Editing a minibinder against a GAF domain-containing protein

This site on a GAF domain-containing protein from a Chloroflexota bacterium mixes nonpolar helix and strand surfaces with loops bearing proline, aspartate and arginine. A binder has to cover the greasy patches without leaving nearby charges cut off from both water and a partner.

Target sequence: MERNYHDYYQALYRVAQTVNSSLDLREVLSELTRSVTEATGFKACSLRLLAPDRNRLLPAAVHGLSSAYVDKGPVLLENSPIDRLIIAGEVVQITDAASDPRWQYPEETETEGICSVLSVPLRAKARIIGVLRTYTATPHLFDQEETQLLLALANLGALAIENARCYEETRSDYHRTLDALMGFPVAAGAM

Starting binder, 65 residues in three helices: MTDEEFLEEFKKLFDEALDRSKGGLNASEARVVGTIAYYAFFPDASDETGREIYRYIERRAAELS

The two are predicted to dock like this:
Amino acid sequence: MERNYHDYYQALYRVAQTVNSSLDLREVLSELTRSVTEATGFKACSLRLLAPDRNRLLPAAVHGLSSAYVDKGPVLLENSPIDRLIIAGEVVQITDAASDPRWQYPEETETEGICSVLSVPLRAKARIIGVLRTYTATPHLFDQEETQLLLALANLGALAIENARCYEETRSDYHRTLDALMGFPVAAGAM
Amino acid sequence: MTDEEFLEEFKKLFDEALDRSKGGLNASEARVVGTIAYYAFFPDASDETGREIYRYIERRAAELS
């Protein structure tokens, strides 16, 4: 109890600081997944974005998972009943992912040492744009505080994406804002 | 802005960003960057236009091998 509240507040504060101070959005999302893992002590965390085709979930940030697991194969909504629920706005936890028939890659999950997962939606405005997922190495029942932490951090991740647009005053400045998203310097001196 | 105009503006933006980043992004990263740009700048695009946008992202990402 004592550990969870202090560590959770520090994670939220650190991610919010990074969102406000960084023009490199990929770096912000990477810090988010690291902060979840560090604050909870869980094995790993991933953030996936729903591609514009509304079917493919792209690994935008990952911490604590091997490249072999991350590259195991496409994560598609058409093949993932669990991810369809998350994109519809539900929070889903699974005590043993490798044994759950709804889970897409059970052999790769077992090989990676993943046991339980908690998945929450990334909500931007009224639209869900992705999934934040945390992974344990041993059986775990996720409680309300752990769920609220992931939801709060998922909301900060969605806000970071929205803030990229807010740095642009007009629609004609797309290029400057996209450059900021990709980590290019913004041409502030010319303004 | 019409859906056709959204698509043309996205293509220009993404092409220019990829050209500036040559050697800096692999295909997986390009897909992510394109998807972030979609949500940041084109949230009002229809689902059909989003599918067209992703077809373009995927074609350009595949060229990065």

All structures and binding effects here are model predictions, and experiments might show otherwise. Each candidate is built on the reference, the best design so far, and its edits carry forward only if it becomes the new reference. Edits always refer to the binder.

1. With p.Met1Tyr at the N-terminus, p.Ala40Ile in helix 2 and p.Gly50Gln in helix 3, the model finds binding far less likely. Ala40 originally grazes target Ile161 and Arg165, and Gly50 grazes target Pro52 and Asp53. Larger side chains may crowd these spots, but the candidate cannot be placed reliably enough to tell.

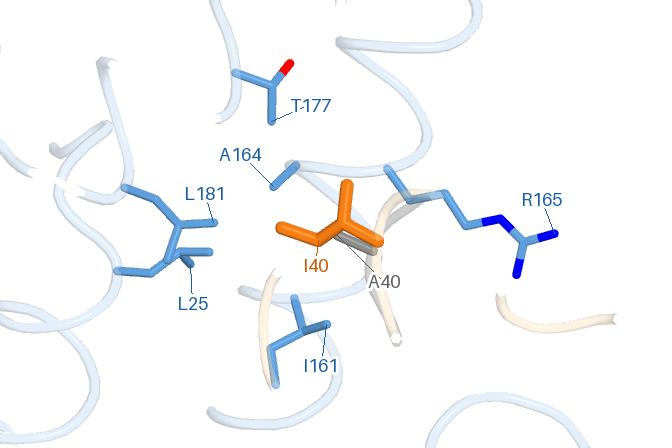
The p.Ala40Ile edit (old side chain gray, new orange) with target Ile161, Ala164 and Arg165 (blue). Throughout, dashed lines are the polar contacts of just the one model drawn; the text goes by what most predictions agree on, which may be fewer bonds.

2. The helix 2 edit p.Tyr38Gln makes predicted binding less likely. Both side chains rest against target Pro52, but a flexible amide probably covers the proline less well than a flat aromatic ring.

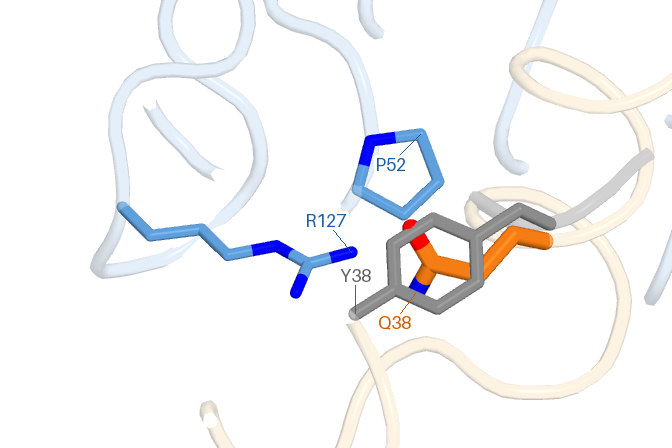
The p.Tyr38Gln edit with target Pro52 and Arg127.

3. Combining p.Leu13His and p.Arg20Phe in helix 1 with p.Phe41Leu in helix 2 gives a candidate less likely to bind, by the model. Position 13 loses target Tyr174 and Leu178, while position 20 loses target Phe184 and a salt bridge to Asp179. Position 41 trades target Tyr174 and Thr177 for Arg165. Any of these losses could contribute.

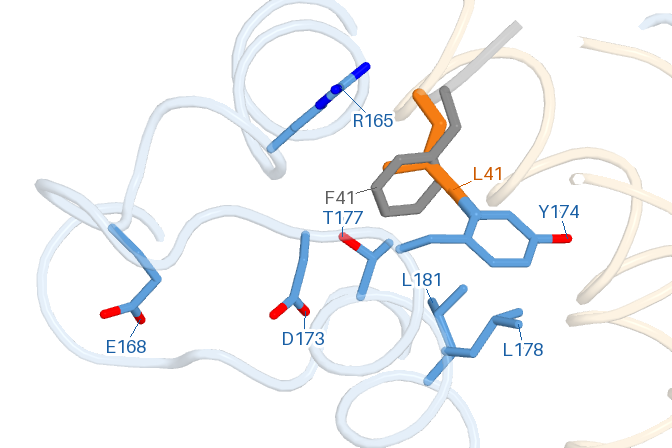
The p.Phe41Leu edit with target Arg165, Tyr174 and Thr177.

4. With p.Tyr54Trp in helix 3, the candidate is predicted more likely to bind and becomes the reference. Tryptophan keeps tyrosine's contacts with target Ala51, Pro52, Asp53 and Arg56 and also reaches Leu58. The larger ring plausibly buries more nonpolar surface where this loop meets the strand.

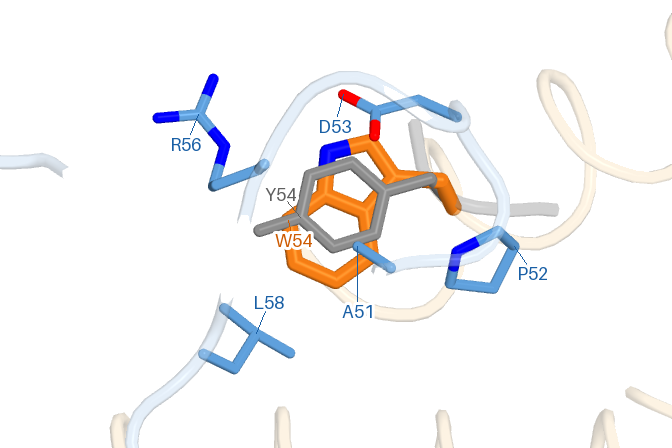
The p.Tyr54Trp edit with target Pro52, Arg56 and Leu58.

5. The helix 2 edits p.Ser28Asp, p.Arg31Glu and p.Tyr38Phe raise the modelled likelihood of binding, and all enter the reference. Position 28 still lacks a stable partner, position 31 still brushes target Leu58, and Phe38 stays against target Pro52. These contacts do not explain the gain, though added negative charge may suit the arginine-rich site.

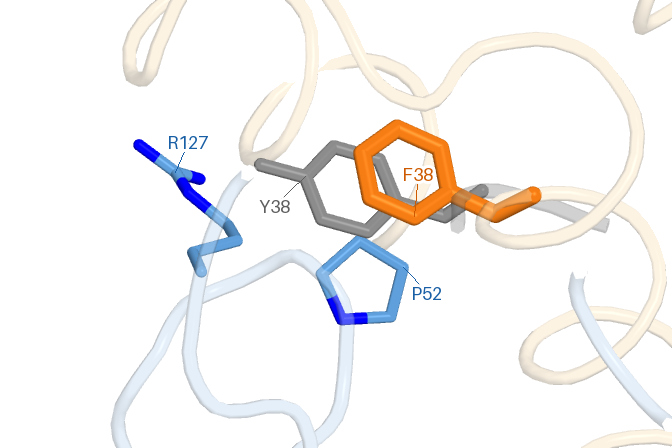
The p.Tyr38Phe edit with target Pro52 and Arg127.

6. Pairing p.Ala40Val in helix 2 with p.Tyr56Phe in helix 3 makes binding less likely in the model. Valine presses on target Ala164 and Arg165, which alanine only skims, and binder Phe41 loses its contact with that arginine. Position 56 stays off the target. Crowding at position 40 is plausible, but neither edit is tested alone.

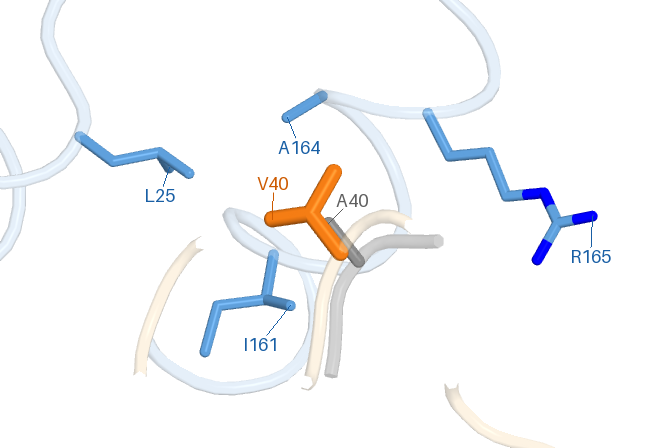
The p.Ala40Val edit with target Ala164 and Arg165.

7. The candidate carrying p.Tyr39Glu in helix 2 is computed to be less likely to bind. Tyrosine lies against target Leu50 and Ile129 and hydrogen-bonds to the Leu50 backbone. Glutamate keeps Ile129 and pairs with target Arg127, but binder Asp47 loses its own bridge to that arginine. In effect, the Leu50 contacts are exchanged for a relocated salt bridge.

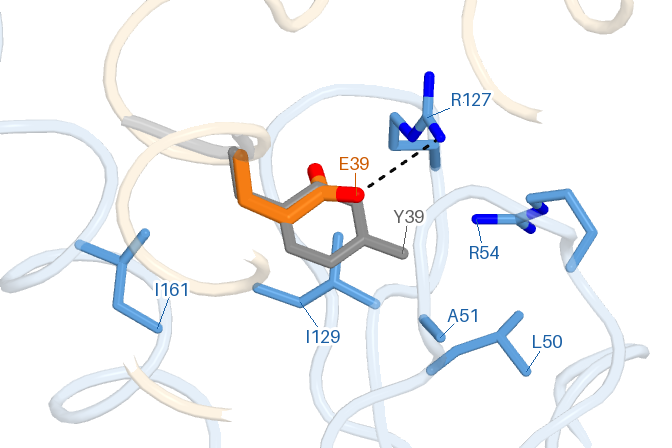
The p.Tyr39Glu edit with target Leu50, Arg127 and Ile129.

8. In helix 1, p.Arg20Lys leaves the predicted likelihood of binding about the same, so the reference stands. Arg20 no longer holds the target steadily in this reference, and lysine, with the same charge, does not either.

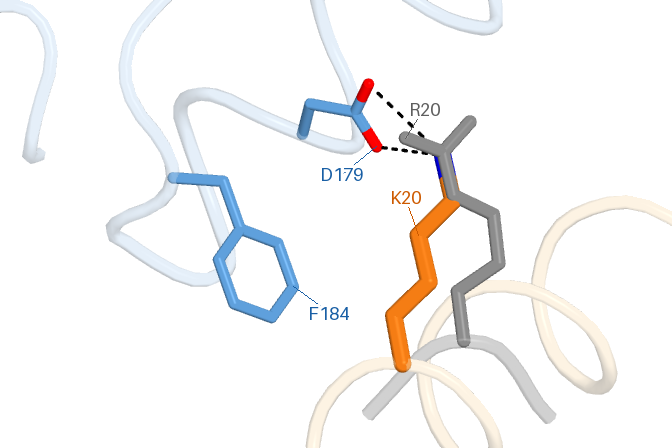
The p.Arg20Lys edit with target Asp179 and Phe184.

9. The helix 1 edits p.Phe6Arg and p.Glu9Arg yield a candidate the model rates more likely to bind, and it becomes the reference. Neither position has a lasting target contact before or after, so the contacts leave the gain unexplained.

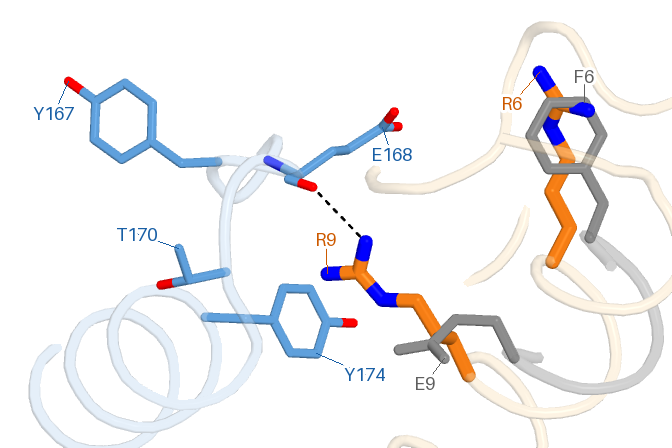
The p.Phe6Arg and p.Glu9Arg edits with target Tyr167, Glu168 and Tyr174.

10. With p.Glu31Gly in helix 2 and p.Asp47Trp in helix 3, predicted binding becomes far less likely. Position 47 swaps its salt bridge to target Arg127 for packing against Arg54, while binder Arg51 and Ile57 lose target Asp53 and Pro52, respectively. Position 31 still grazes target Leu58, but glycine may loosen the helix.

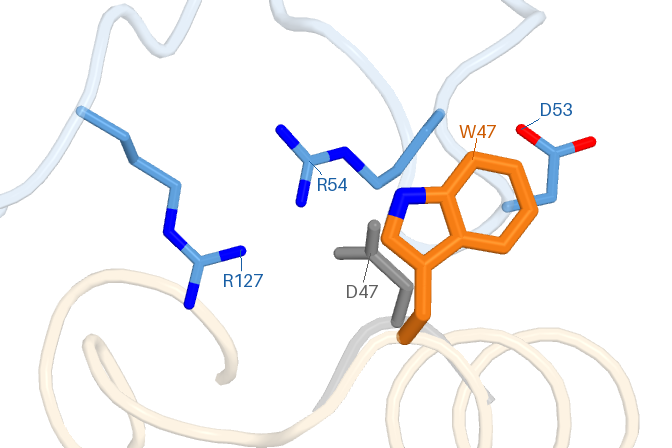
The p.Asp47Trp edit with target Arg54 and Arg127.

11. Together, p.Gly50Ala and p.Trp54Tyr in helix 3 make the candidate far less likely to bind, by the model. Tyrosine hydrogen-bonds to target Arg56 but gives up Leu58. Alanine sits more firmly on target Pro52 than glycine does, and binder Arg51 loses target Asp53. Undoing candidate 4 probably costs something, and the added methyl may also crowd the loop.

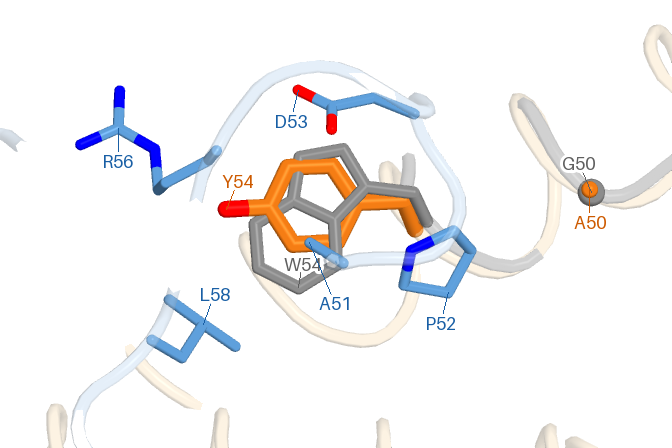
The p.Gly50Ala and p.Trp54Tyr edits with target Pro52, Arg56 and Leu58.

12. The loop edit p.Phe42Met and the helix 3 edit p.Glu58Trp lower the computed likelihood of binding. Position 42, previously unengaged, gains a backbone hydrogen bond to target Arg127. However, Trp58 finds no steady partner to replace glutamate's salt bridge with target Arg56, and binder Ile57 leaves target Pro52. These losses may outweigh the new bond.

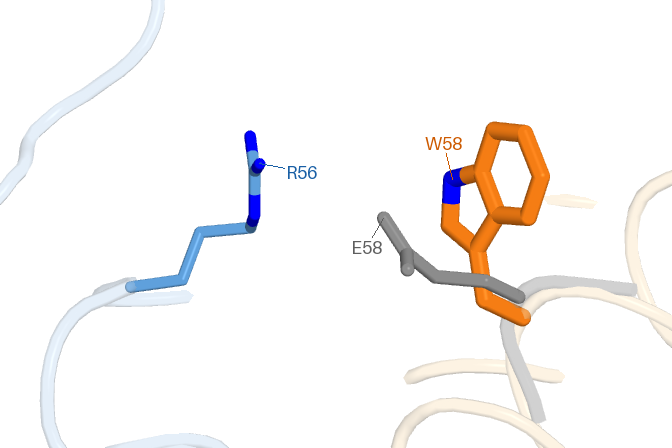
The p.Glu58Trp edit with target Arg56.

13. For N-terminal p.Met1Arg, p.Arg20Phe in helix 1 and p.Glu31Gln in helix 2, the model makes binding far less likely. Position 1 stays unengaged, Phe20 gains target Phe184, and position 31 still skims target Leu58. Binder Trp54 adds a hydrogen bond to target Asp53, while binder Ile57 loses target Pro52. The contacts hardly explain so large a drop, though removing Glu31's charge may contribute.

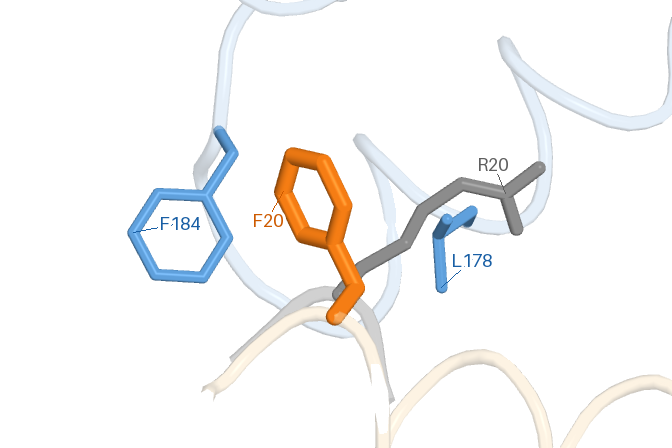
The p.Arg20Phe edit with target Leu178 and Phe184, the old binder laid onto the new pose.

14. A candidate with the loop edits p.Met1Leu and p.Ala45Glu, plus p.Glu31Tyr in helix 2, is predicted far less likely to bind. Position 1 remains unengaged and position 45 still grazes target Arg127. Binder Tyr31 and Thr35 now pack against target Leu58, but binder Ile57 loses target Pro52. The cause is unclear, although Glu31's charge is again missing.

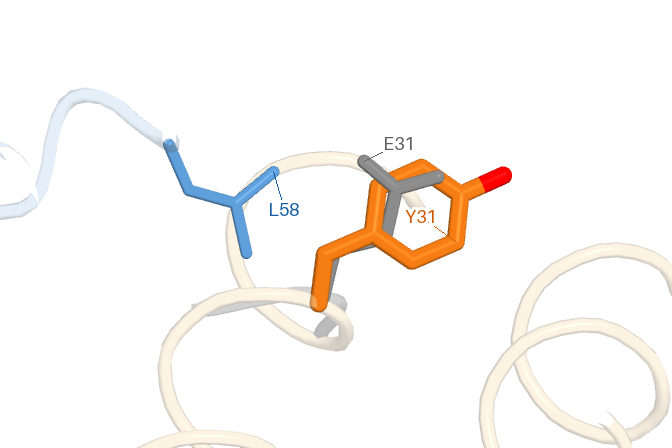
The p.Glu31Tyr edit with target Leu58.

15. After p.Lys12Glu and p.Arg20Glu in helix 1, modelled binding is about as likely as before, and the reference is kept. Neither position engages the target with either charge. Binder Ile57 loses target Pro52 here too, so that loss alone is unlikely to explain the earlier drops.

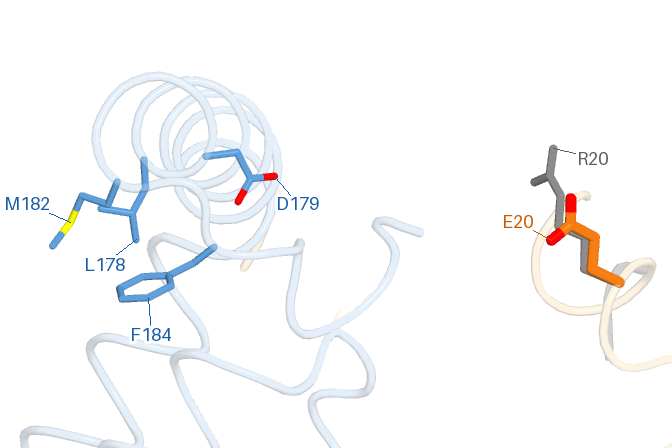
The p.Arg20Glu edit with target Asp179, Met182 and Phe184.

16. In the loop after helix 2, p.Pro43Leu makes predicted binding less likely. Unlike proline, leucine touches target Ala124 and Arg127 and forms a backbone hydrogen bond to the latter. Added contacts do not explain a decline, but proline's rigidity may help shape the loop.

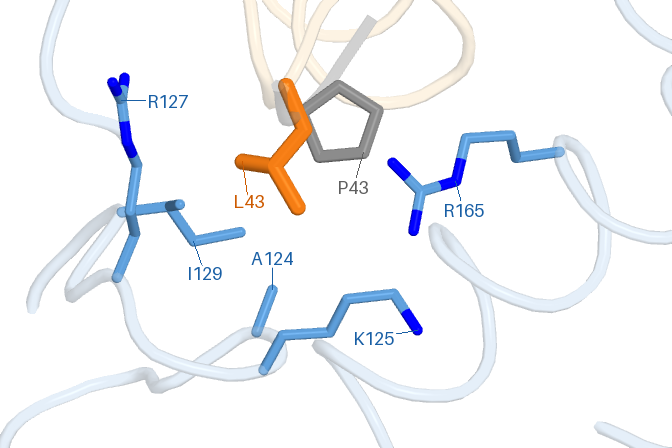
The p.Pro43Leu edit with target Ala124 and Arg127.

17. With p.Val32Ala in helix 2 and p.Gly50Arg in helix 3, the candidate is far less likely to bind, according to the model. Alanine only brushes target Ala60, where valine packs. Arg50 hydrogen-bonds to the backbone of target Pro52 but brings its positive charge near target Arg54. The binder shifts, and its Arg51, Ile53 and Ile57 lose their hold on that loop. Bulk, repulsion and lost packing may all contribute.

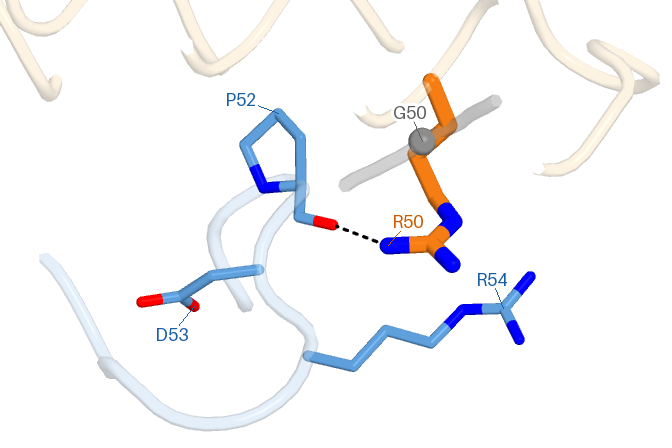
The p.Gly50Arg edit with target Pro52, Asp53 and Arg54.

The best design is candidate 9, which carries p.Phe6Arg, p.Glu9Arg, p.Ser28Asp, p.Arg31Glu, p.Tyr38Phe and p.Tyr54Trp. The model places it confidently and rates it far more likely to bind than the start.

Final sequence: MTDEERLERFKKLFDEALDRSKGGLNADEAEVVGTIAFYAFFPDASDETGREIWRYIERRAAELS

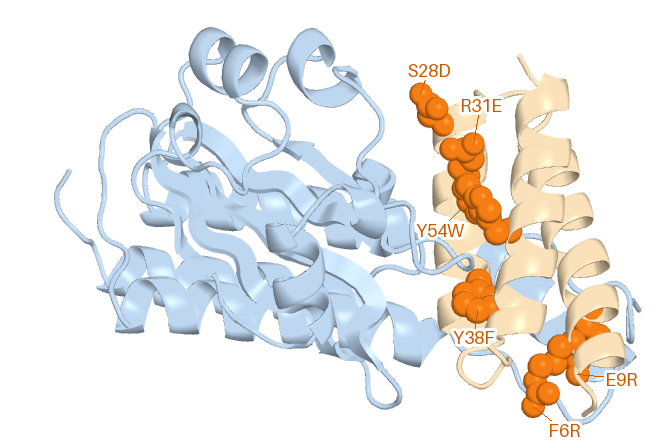
The final complex, with the target pale blue, the binder pale orange and side chains that differ from the start as orange spheres.

The predictions favor an interface carried by binder helices 2 and 3, with aromatic rings around the target's Pro52 loop. Binder Phe38 covers the proline, Trp54 extends to target Leu58, and Tyr39 supplies both packing and a hydrogen bond at target Leu50. Binder Val32 and Ile36 add nonpolar contacts, while the acidic Asp47 and Glu58 pair with target Arg127 and Arg56.

On evidence from combined edits only, the predictions also favor small residues at binder positions 40 and 50, the acidic Asp28 and Glu31, and arginines at 6 and 9. They disfavor replacing the rings at 38 and 39 with flexible polar side chains, trading salt bridges for bulk, placing positive charge beside target Arg54, and exchanging binder Pro43 for leucine, even where new contacts appear.